Designing a nanobody against a DUF6968 protein

The target is a DUF6968 domain-containing protein from the bacterial family Pseudonocardiaceae.

Target sequence: MDEHFPTEVVASRKLVGPNGPITVSIGRPRPFDETDPEGDHHCPVRIEGLEEDPVDLSVAGVDSLQALILALGAIGDRVGSARQDLSFLGRPELGLLASQRVSPESTVLSVRMSTA

The site centres on the target strand running from D56 to G61. Around it lie the target's F32, D40 and H42, a helix bearing L70, A74, D77 and R78, and loops near both ends of the chain.

Starting nanobody: QVQLVESGGGPVEAGGSLRLSCAASGRFHISESFAWFRQAPGKEREFLSVLAWNTGRTSIADSVKGRFTMSRDPAKITVYLQMNGLKPEDTAVYYCAAIIGYLIRKSGSPKYYDDWGQGTQVTVSS

In silico complex, binder last:
């Protein structure tokens, strides 16, 4: 059927959209080659409710930390690309990372969060 | 939102080689993956290869493994498909496609790719 998201969810967030609830989920990073635990990794991502079908994909990184960080960025970028009026806890600030390329080899990931 | 422009197609004799280019522009996400597909007349789009931009990891379809390779040039924001040992059955329109993220099991399914180029014709004569 689709790129199946593993059952082990590391973190998730529920958003409210114009067509109902949206759930973003991130799974545990795993090596691409399970026999090489020090090799490159992928971090699974699932987004439900944003599009007609769930989005299941992974994000590659040179190690588990990079894969995880970049997966958080991909969630934010994918949600932002849909250009829907979304909210989190009644506010338009979704608390998701946004990426910005600052040079051919450098990207900034940023988030604005309520701390009150 | 990424714009994709393929080039490098054309006529080639059987046994020959071509390198296709796909230049990417517009809004470019760090986690983008790029794929090559082809479509022969009367057939569905066939997956050839995918590359994860941020790591350079590639996967090649079994049908062309050993003849085709995918690569990138970060300075030009361009991916390539090197095609060697071309056969008349490789005649098709070749497409570049892009998605945020990487599809482990579903890279071969065109419906998951958000952005597509217009295609470049490759014609292999016998």
């Amino acid at each position: 059927m689709d790129e199946h998201f593993p059952t082990e969810v590391v973190a998730s967030r529920k958003l409210v959209g114009p067509n109902g609830p949206i759930t973003v989920s991130i799974g545990r990073p795993r090596p691409f080659d399970e026999t090489d635990p020090e090799g490159d990794h992928h971090c699974p991502v699932r987004i439900e409710g944003l599009e007609e079908d769930p989005v299941d994909l992974s994000v590659a990184g040179v190690d588990s930390l990079q894969a995880l960080i970049l997966a958080l960025g991909a969630i934010g970028d994918r949600v932002g690309s849909a250009r829907q009026d979304l909210s989190f806890l009644g506010r338009p600030e979704l608390g998701l990372l946004a990426s910005q390329r600052v040079s051919p080899e450098s990207t900034v990931l940023s988030v604005r969060m309520s701390t009150a | 939102q990424v714009q994709l422009v393929e080039s490098g197609g054309g006529p080639v004799e059987a046994g020959g080689s071509l390198r296709l280019s796909c230049a990417a522009s517009g809004r470019f996400h760090i986690s983008e993956s790029f794929a090559w597909f082809r479509q022969a007349p009367g057939k569905e789009r066939e997956f050839l290869s995918v590359l994860a931009w941020n790591t350079g990891r590639t996967s090649i379809a079994d049908s062309v493994k050993g003849r085709f390779t995918m690569s990138r040039d970060p300075a030009k924001i361009t991916v390539y498909l090197q095609m060697n040992g071309l056969k008349p059955e490789d005649t098709a329109v070749y497409y570049c496609a892009a998605i945020i993220g990487y599809l482990i099991r579903k890279s071969g399914s065109p419906k998951y790719y958000d952005d597509w180029g217009q295609g470049t014709q490759v014609t292999v004569s016998s």

Residues are numbered sequentially along each chain, without an antibody numbering scheme. Every structure and every effect on binding here is computed, and none is measured. Each design makes its substitutions in the running best, which at first is the starting nanobody.

What happens with R57W+Y102Q, in CDR2 and CDR3?

Prediction: This design is expected to be a weaker binder and is set aside. Binder R57 lies against target F32 and forms a salt bridge with target D40, whereas tryptophan finds no lasting partner. Glutamine at 102 keeps the backbone hydrogen bond to target S58 but loses tyrosine's contact with F32, and the pose shifts. Uncovering F32 may be the cost, though either substitution could be responsible.

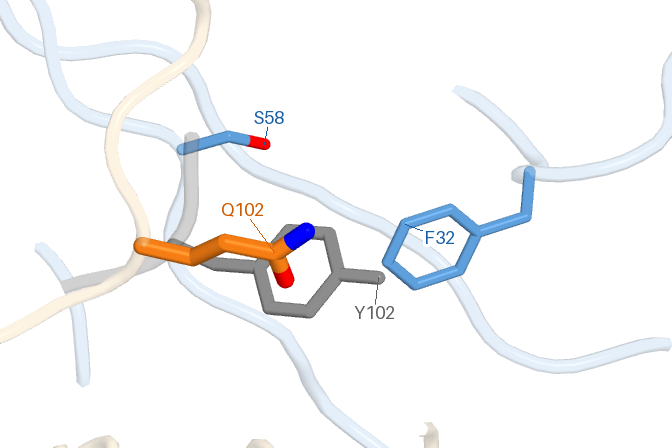
Y102Q beside target F32 and S58, with the old side chain gray, the new one orange and target residues blue. Dashes in these pictures mark polar contacts in a single prediction; the text counts only contacts that most of the models share.

Does reversing a CDR3 charge with R105E matter?

Prediction: Predicted affinity is about the same, so the running best stands. Glutamate gives up arginine's packing against target E3 but keeps the backbone hydrogen bond to it, suggesting that the side chain matters little here.

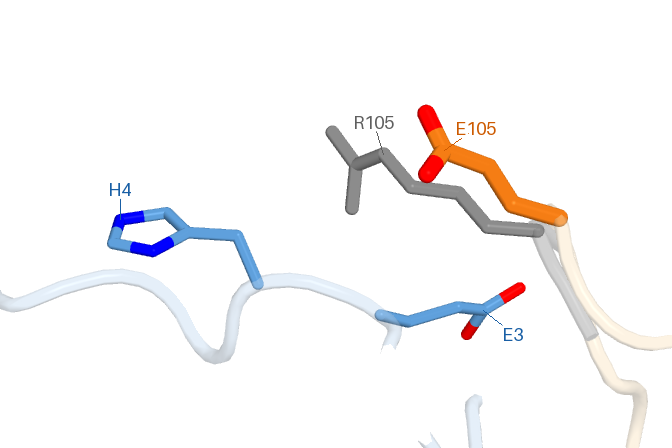
R105E with target E3 and H4.

What about G101K+I104L, both in CDR3?

Prediction: Predicted affinity decreases sharply, and the pair is dropped. In the running best, G101 grazes target L57, S58 and V59, while I104 rests on target H42 and S58 and makes a backbone hydrogen bond to target E3. The variant cannot be placed reliably, so its contacts are unknown. Lysine may need more room than the strand allows.

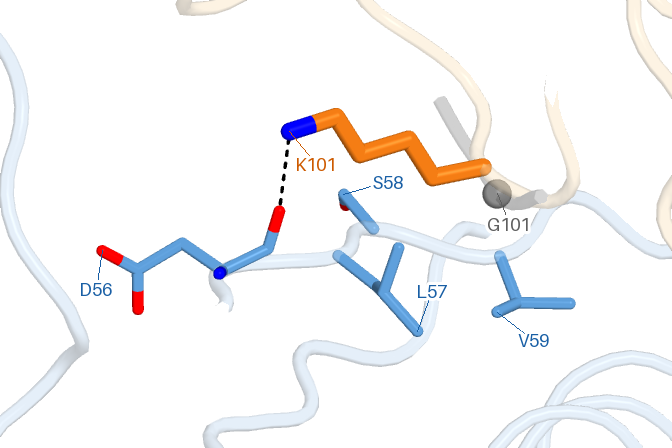
G101K with target D56, L57, S58 and V59.

How does G101R+I104V fare at the same positions?

Prediction: A far weaker binder is expected, and the starting nanobody stays. Again the model finds no trustworthy arrangement for the complex. Both designs put a long, charged side chain in place of glycine, which casts suspicion on position 101, although neither separates it from 104.

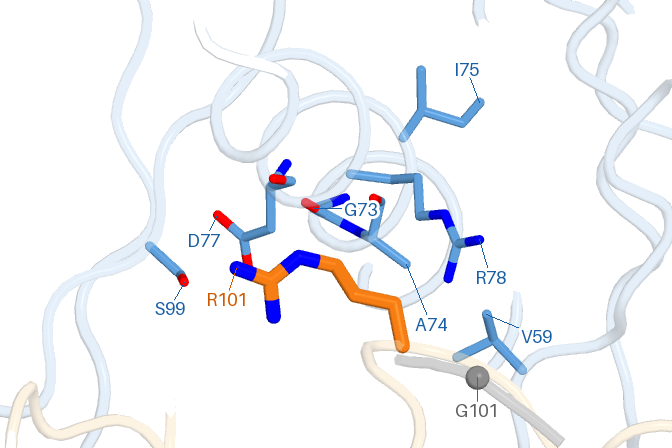
G101R, laid onto the earlier design's pose, with target V59, G73, A74, I75, D77, R78 and S99.

What would you expect from A52I+Y102F, in CDR2 and CDR3?

Prediction: Predicted affinity increases, making this the running best. Alanine at 52 only brushes target A60, while isoleucine reaches target F32. Phenylalanine at 102 keeps tyrosine's contact with F32 and its backbone bond to target S58, and in a shifted pose also nestles against target H42, S58 and V59. Fuller nonpolar packing is a plausible reason, but the credit cannot be divided between the substitutions.

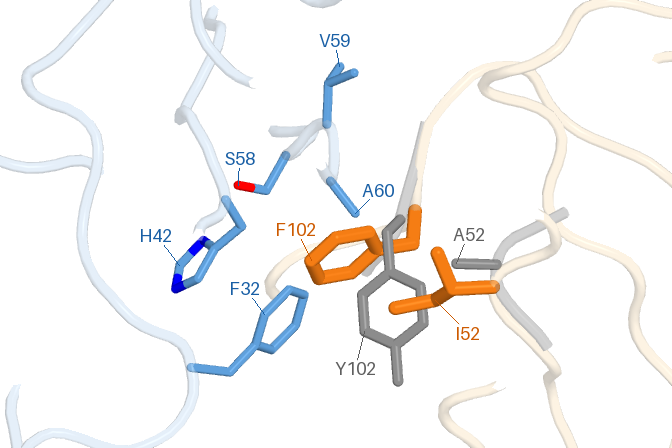
A52I+Y102F with target F32, H42, S58, V59 and A60.

What does the smaller, polar side chain of I100T do in CDR3?

Prediction: Computed binding hardly changes, and isoleucine stays. Isoleucine touches A74 and D77 on the target helix, and threonine keeps only A74. Elsewhere, hydrogen bonds to target R101 and D77 disappear while packing on target M1 and E3 appears, so the changes may cancel.

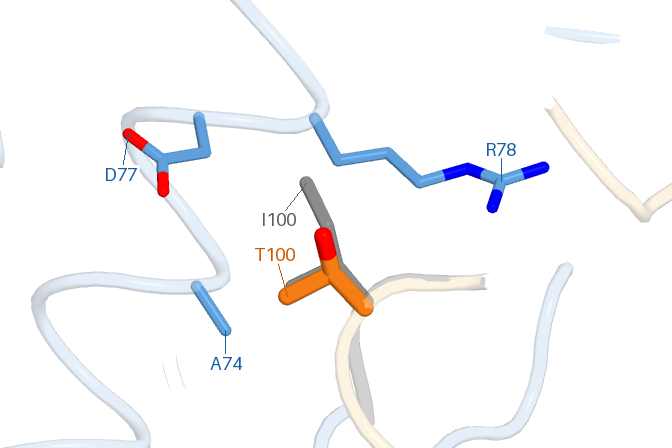
I100T with target A74, D77 and R78.

And T55V, which trades a hydroxyl for a methyl in CDR2?

Prediction: The design is expected to be a stronger binder and becomes the running best. Threonine contacts only target D40, whereas valine also lies against target A60 and G61. Binder R57 gains packing on D40 too. The two side chains are nearly the same shape, so this patch seems to prefer a nonpolar surface.

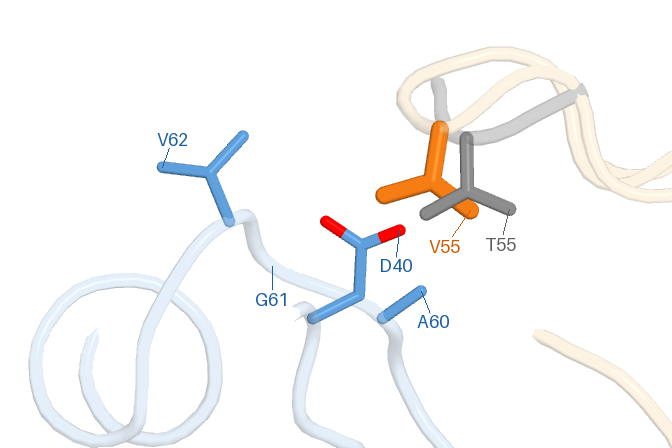
T55V with target D40, A60, G61 and V62.

Where does I100L+S109D, in CDR3, take us?

Prediction: Predicted affinity increases, and both substitutions are carried forward. Leucine keeps the contact with target A74 and exchanges target D77 for R78. Binder W53 gains a hydrogen bond to the backbone of target P104, and binder I30 and P74 meet target S106 and E105, respectively. Position 109 has no persistent contact before or after. Leucine's fit on the helix is the more visible explanation, but an indirect effect of aspartate remains possible.

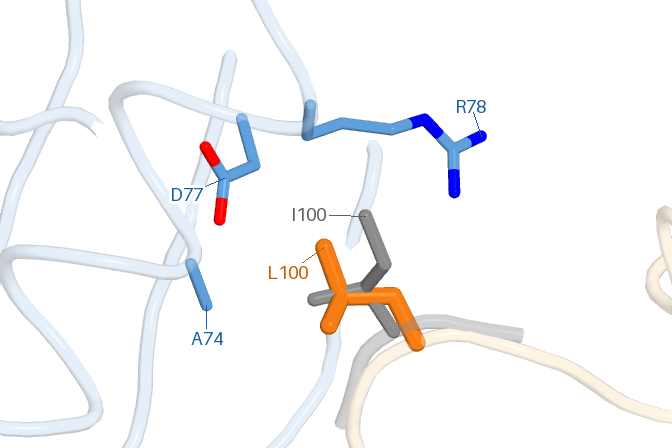
I100L with target A74, D77 and R78.

What if S31V+L100I alters CDR1 and restores isoleucine at 100?

Prediction: A weaker binder is expected, so neither substitution is kept. Valine presses on target V59 and L70, which serine only skims. Isoleucine returns from target R78 to D77, and binder W53 loses its bond to target P104. This fits a preference for leucine at 100, though valine could also be at fault despite its added contacts.

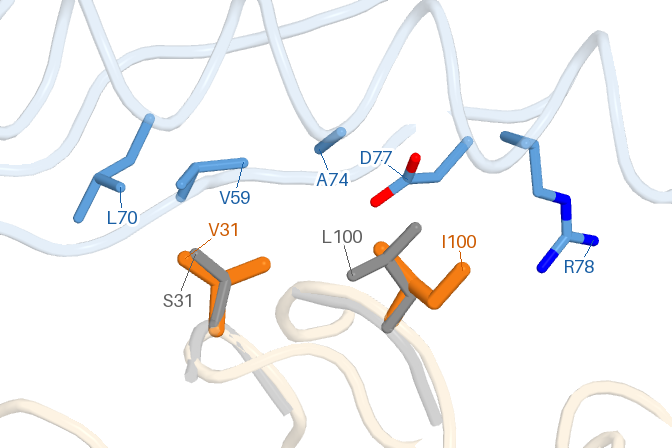
S31V+L100I with target V59, L70, A74, D77 and R78.

How does CDR3 respond to the positive charge of I99R?

Prediction: Predicted affinity increases, and this design takes over as the running best. Isoleucine has no steady partner on the target, and arginine only just reaches target D56 and L57. Attraction to the acidic D56 could help, but contacts this faint do not really explain the gain.

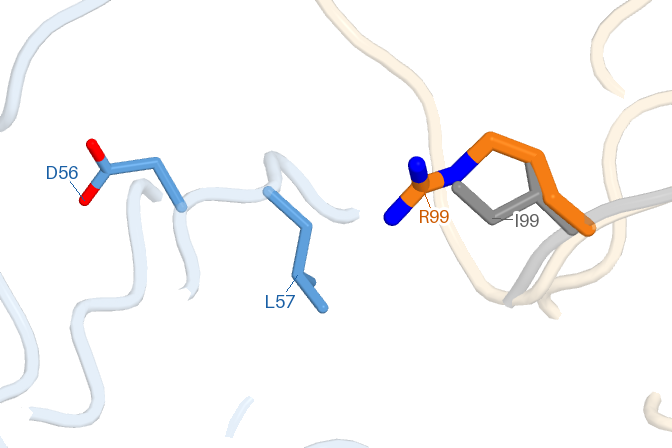
I99R with target D56 and L57.

What does G101L do on its own?

Prediction: Predicted affinity decreases steeply, and glycine is retained. Glycine sits lightly against target L57 and S58. Leucine packs against target L57 and A74, but binder I30 and W53 lose contacts with the target loop from P104 to S106. Bulk at 101 probably disturbs how the nanobody sits, which would also fit the lysine and arginine designs.

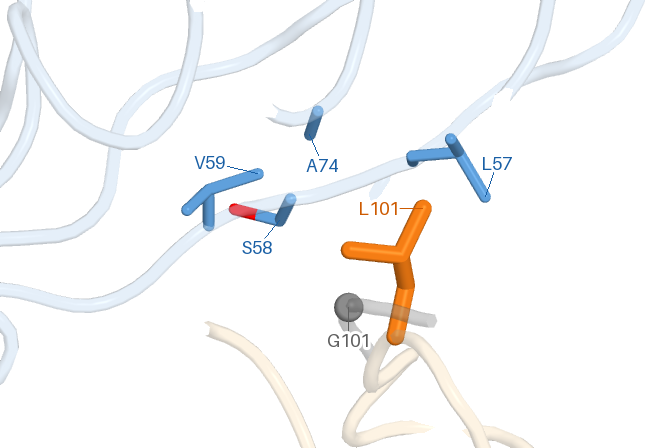
G101L with target L57, S58, V59 and A74.

What follows from F28H+F102N, in CDR1 and CDR3?

Prediction: This is expected to be a much weaker binder and is discarded. Histidine still touches target R101, but position 28 loses its backbone hydrogen bond there. Asparagine at 102 holds on to target S58 while giving up the ring's contacts with target F32, H42, V59 and A60. That lost packing is the likelier cause, although the pair leaves it unproven.

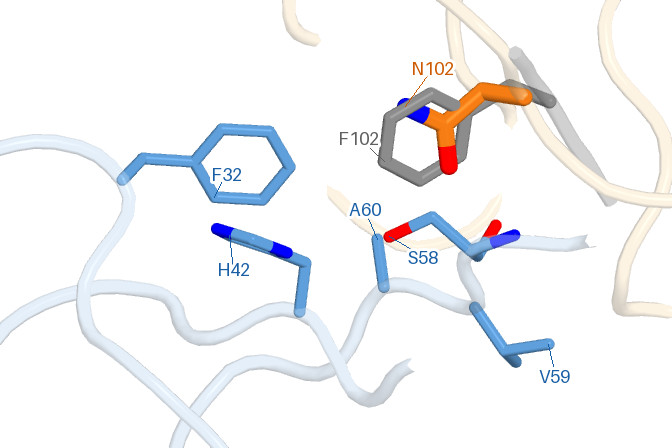
F102N with target F32, H42, S58, V59 and A60.

And if S31R lengthens a CDR1 side chain?

Prediction: Predicted affinity decreases, so serine remains. Its light touch on target V59 and L70 gives way to an arginine with no stable contact. Its binder neighbours also suffer: F28 loses its hydrogen bond to target R101, H29 leaves target D77, and I30 leaves target E105. A larger residue here may unsettle the loop.

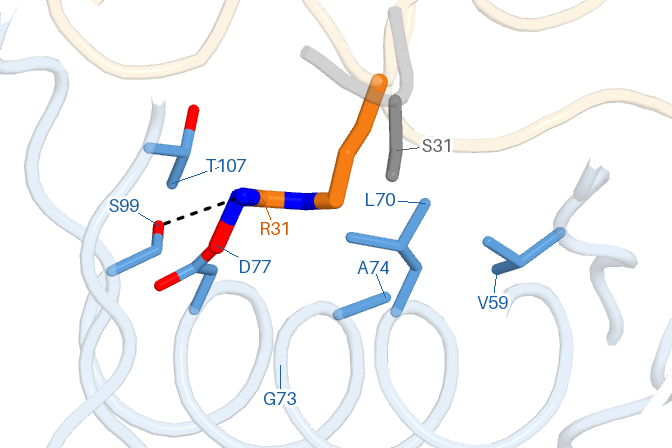
S31R with target V59, L70, G73, A74, D77, S99 and T107.

What do you make of F102P+I104D in CDR3?

Prediction: A large decrease in predicted affinity rules this pair out. Proline has neither an aromatic ring nor a backbone NH, and position 102 loses its bond to target S58, lying against target L57, V59 and A74 in a shifted pose. Binder L103 pairs with S58 instead. Position 104 trades its backbone bond to target E3 for contact with L57 and a salt bridge to target R78, while binder R99 comes close to that same positive charge. CDR3 seems to slip along the strand, and the new salt bridge does not appear to compensate.

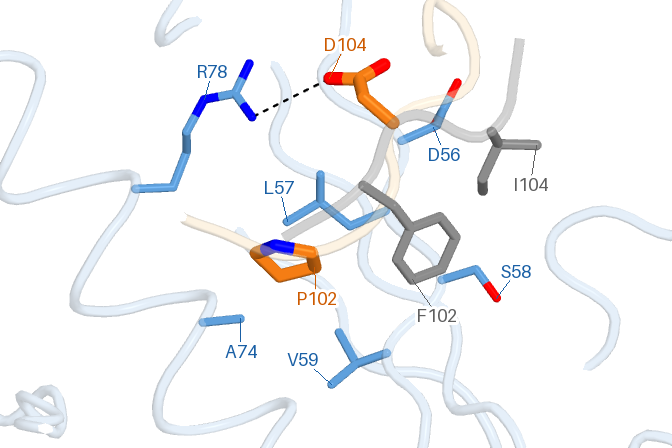
F102P+I104D, with the old binder laid onto the new pose, beside target D56, L57, S58, V59, A74 and R78.

What comes of I104M alone?

Prediction: Modelled affinity stays about level, and the running best is unchanged. Methionine keeps isoleucine's backbone hydrogen bond to target E3 and adds contact with target H42, which apparently brings little.

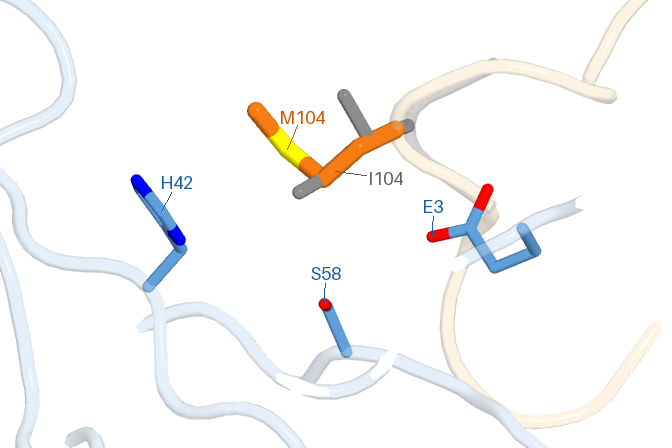
I104M with target E3, H42 and S58.

The best design overall carries A52I+T55V+I99R+I100L+Y102F+S109D. It is expected to be a far stronger binder than the starting nanobody, and its interface is modelled with confidence.

Final sequence: QVQLVESGGGPVEAGGSLRLSCAASGRFHISESFAWFRQAPGKEREFLSVLIWNVGRTSIADSVKGRFTMSRDPAKITVYLQMNGLKPEDTAVYYCAARLGFLIRKSGDPKYYDDWGQGTQVTVSS

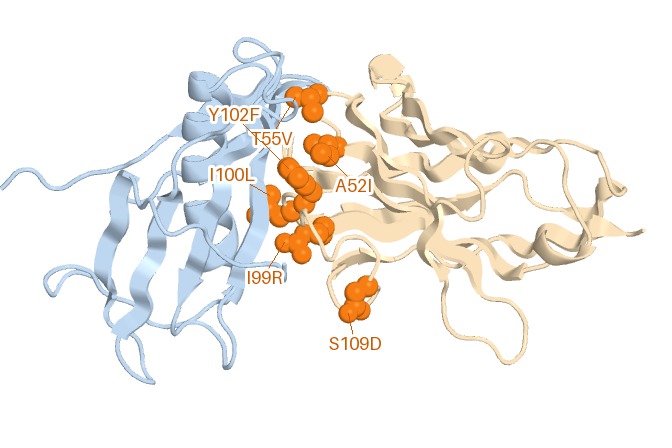
The final complex, with the target pale blue, the binder pale orange and the side chains that differ from the start as orange spheres.

So what does this target want from a binder? At the centre, the predictions favor phenylalanine at binder position 102, its backbone paired with target S58 and its ring among target F32, H42, V59 and A60. They favor nonpolar support from valine at 55 and, on the evidence of paired substitutions, isoleucine at 52 and leucine at 100. Arginine is preferred to isoleucine at 99, for unclear reasons.

Around this core, binder R57 pairs with target D40, and binder F28, I30 and W53 hold the target stretch from R101 to T107. Binder positions 104 and 105 make backbone hydrogen bonds to target E3 and tolerate methionine and glutamate, respectively. The predictions favor keeping glycine at 101 and a small serine at 31, and they argue against adding bulk at either position or replacing the ring at 102 with a polar amide or proline.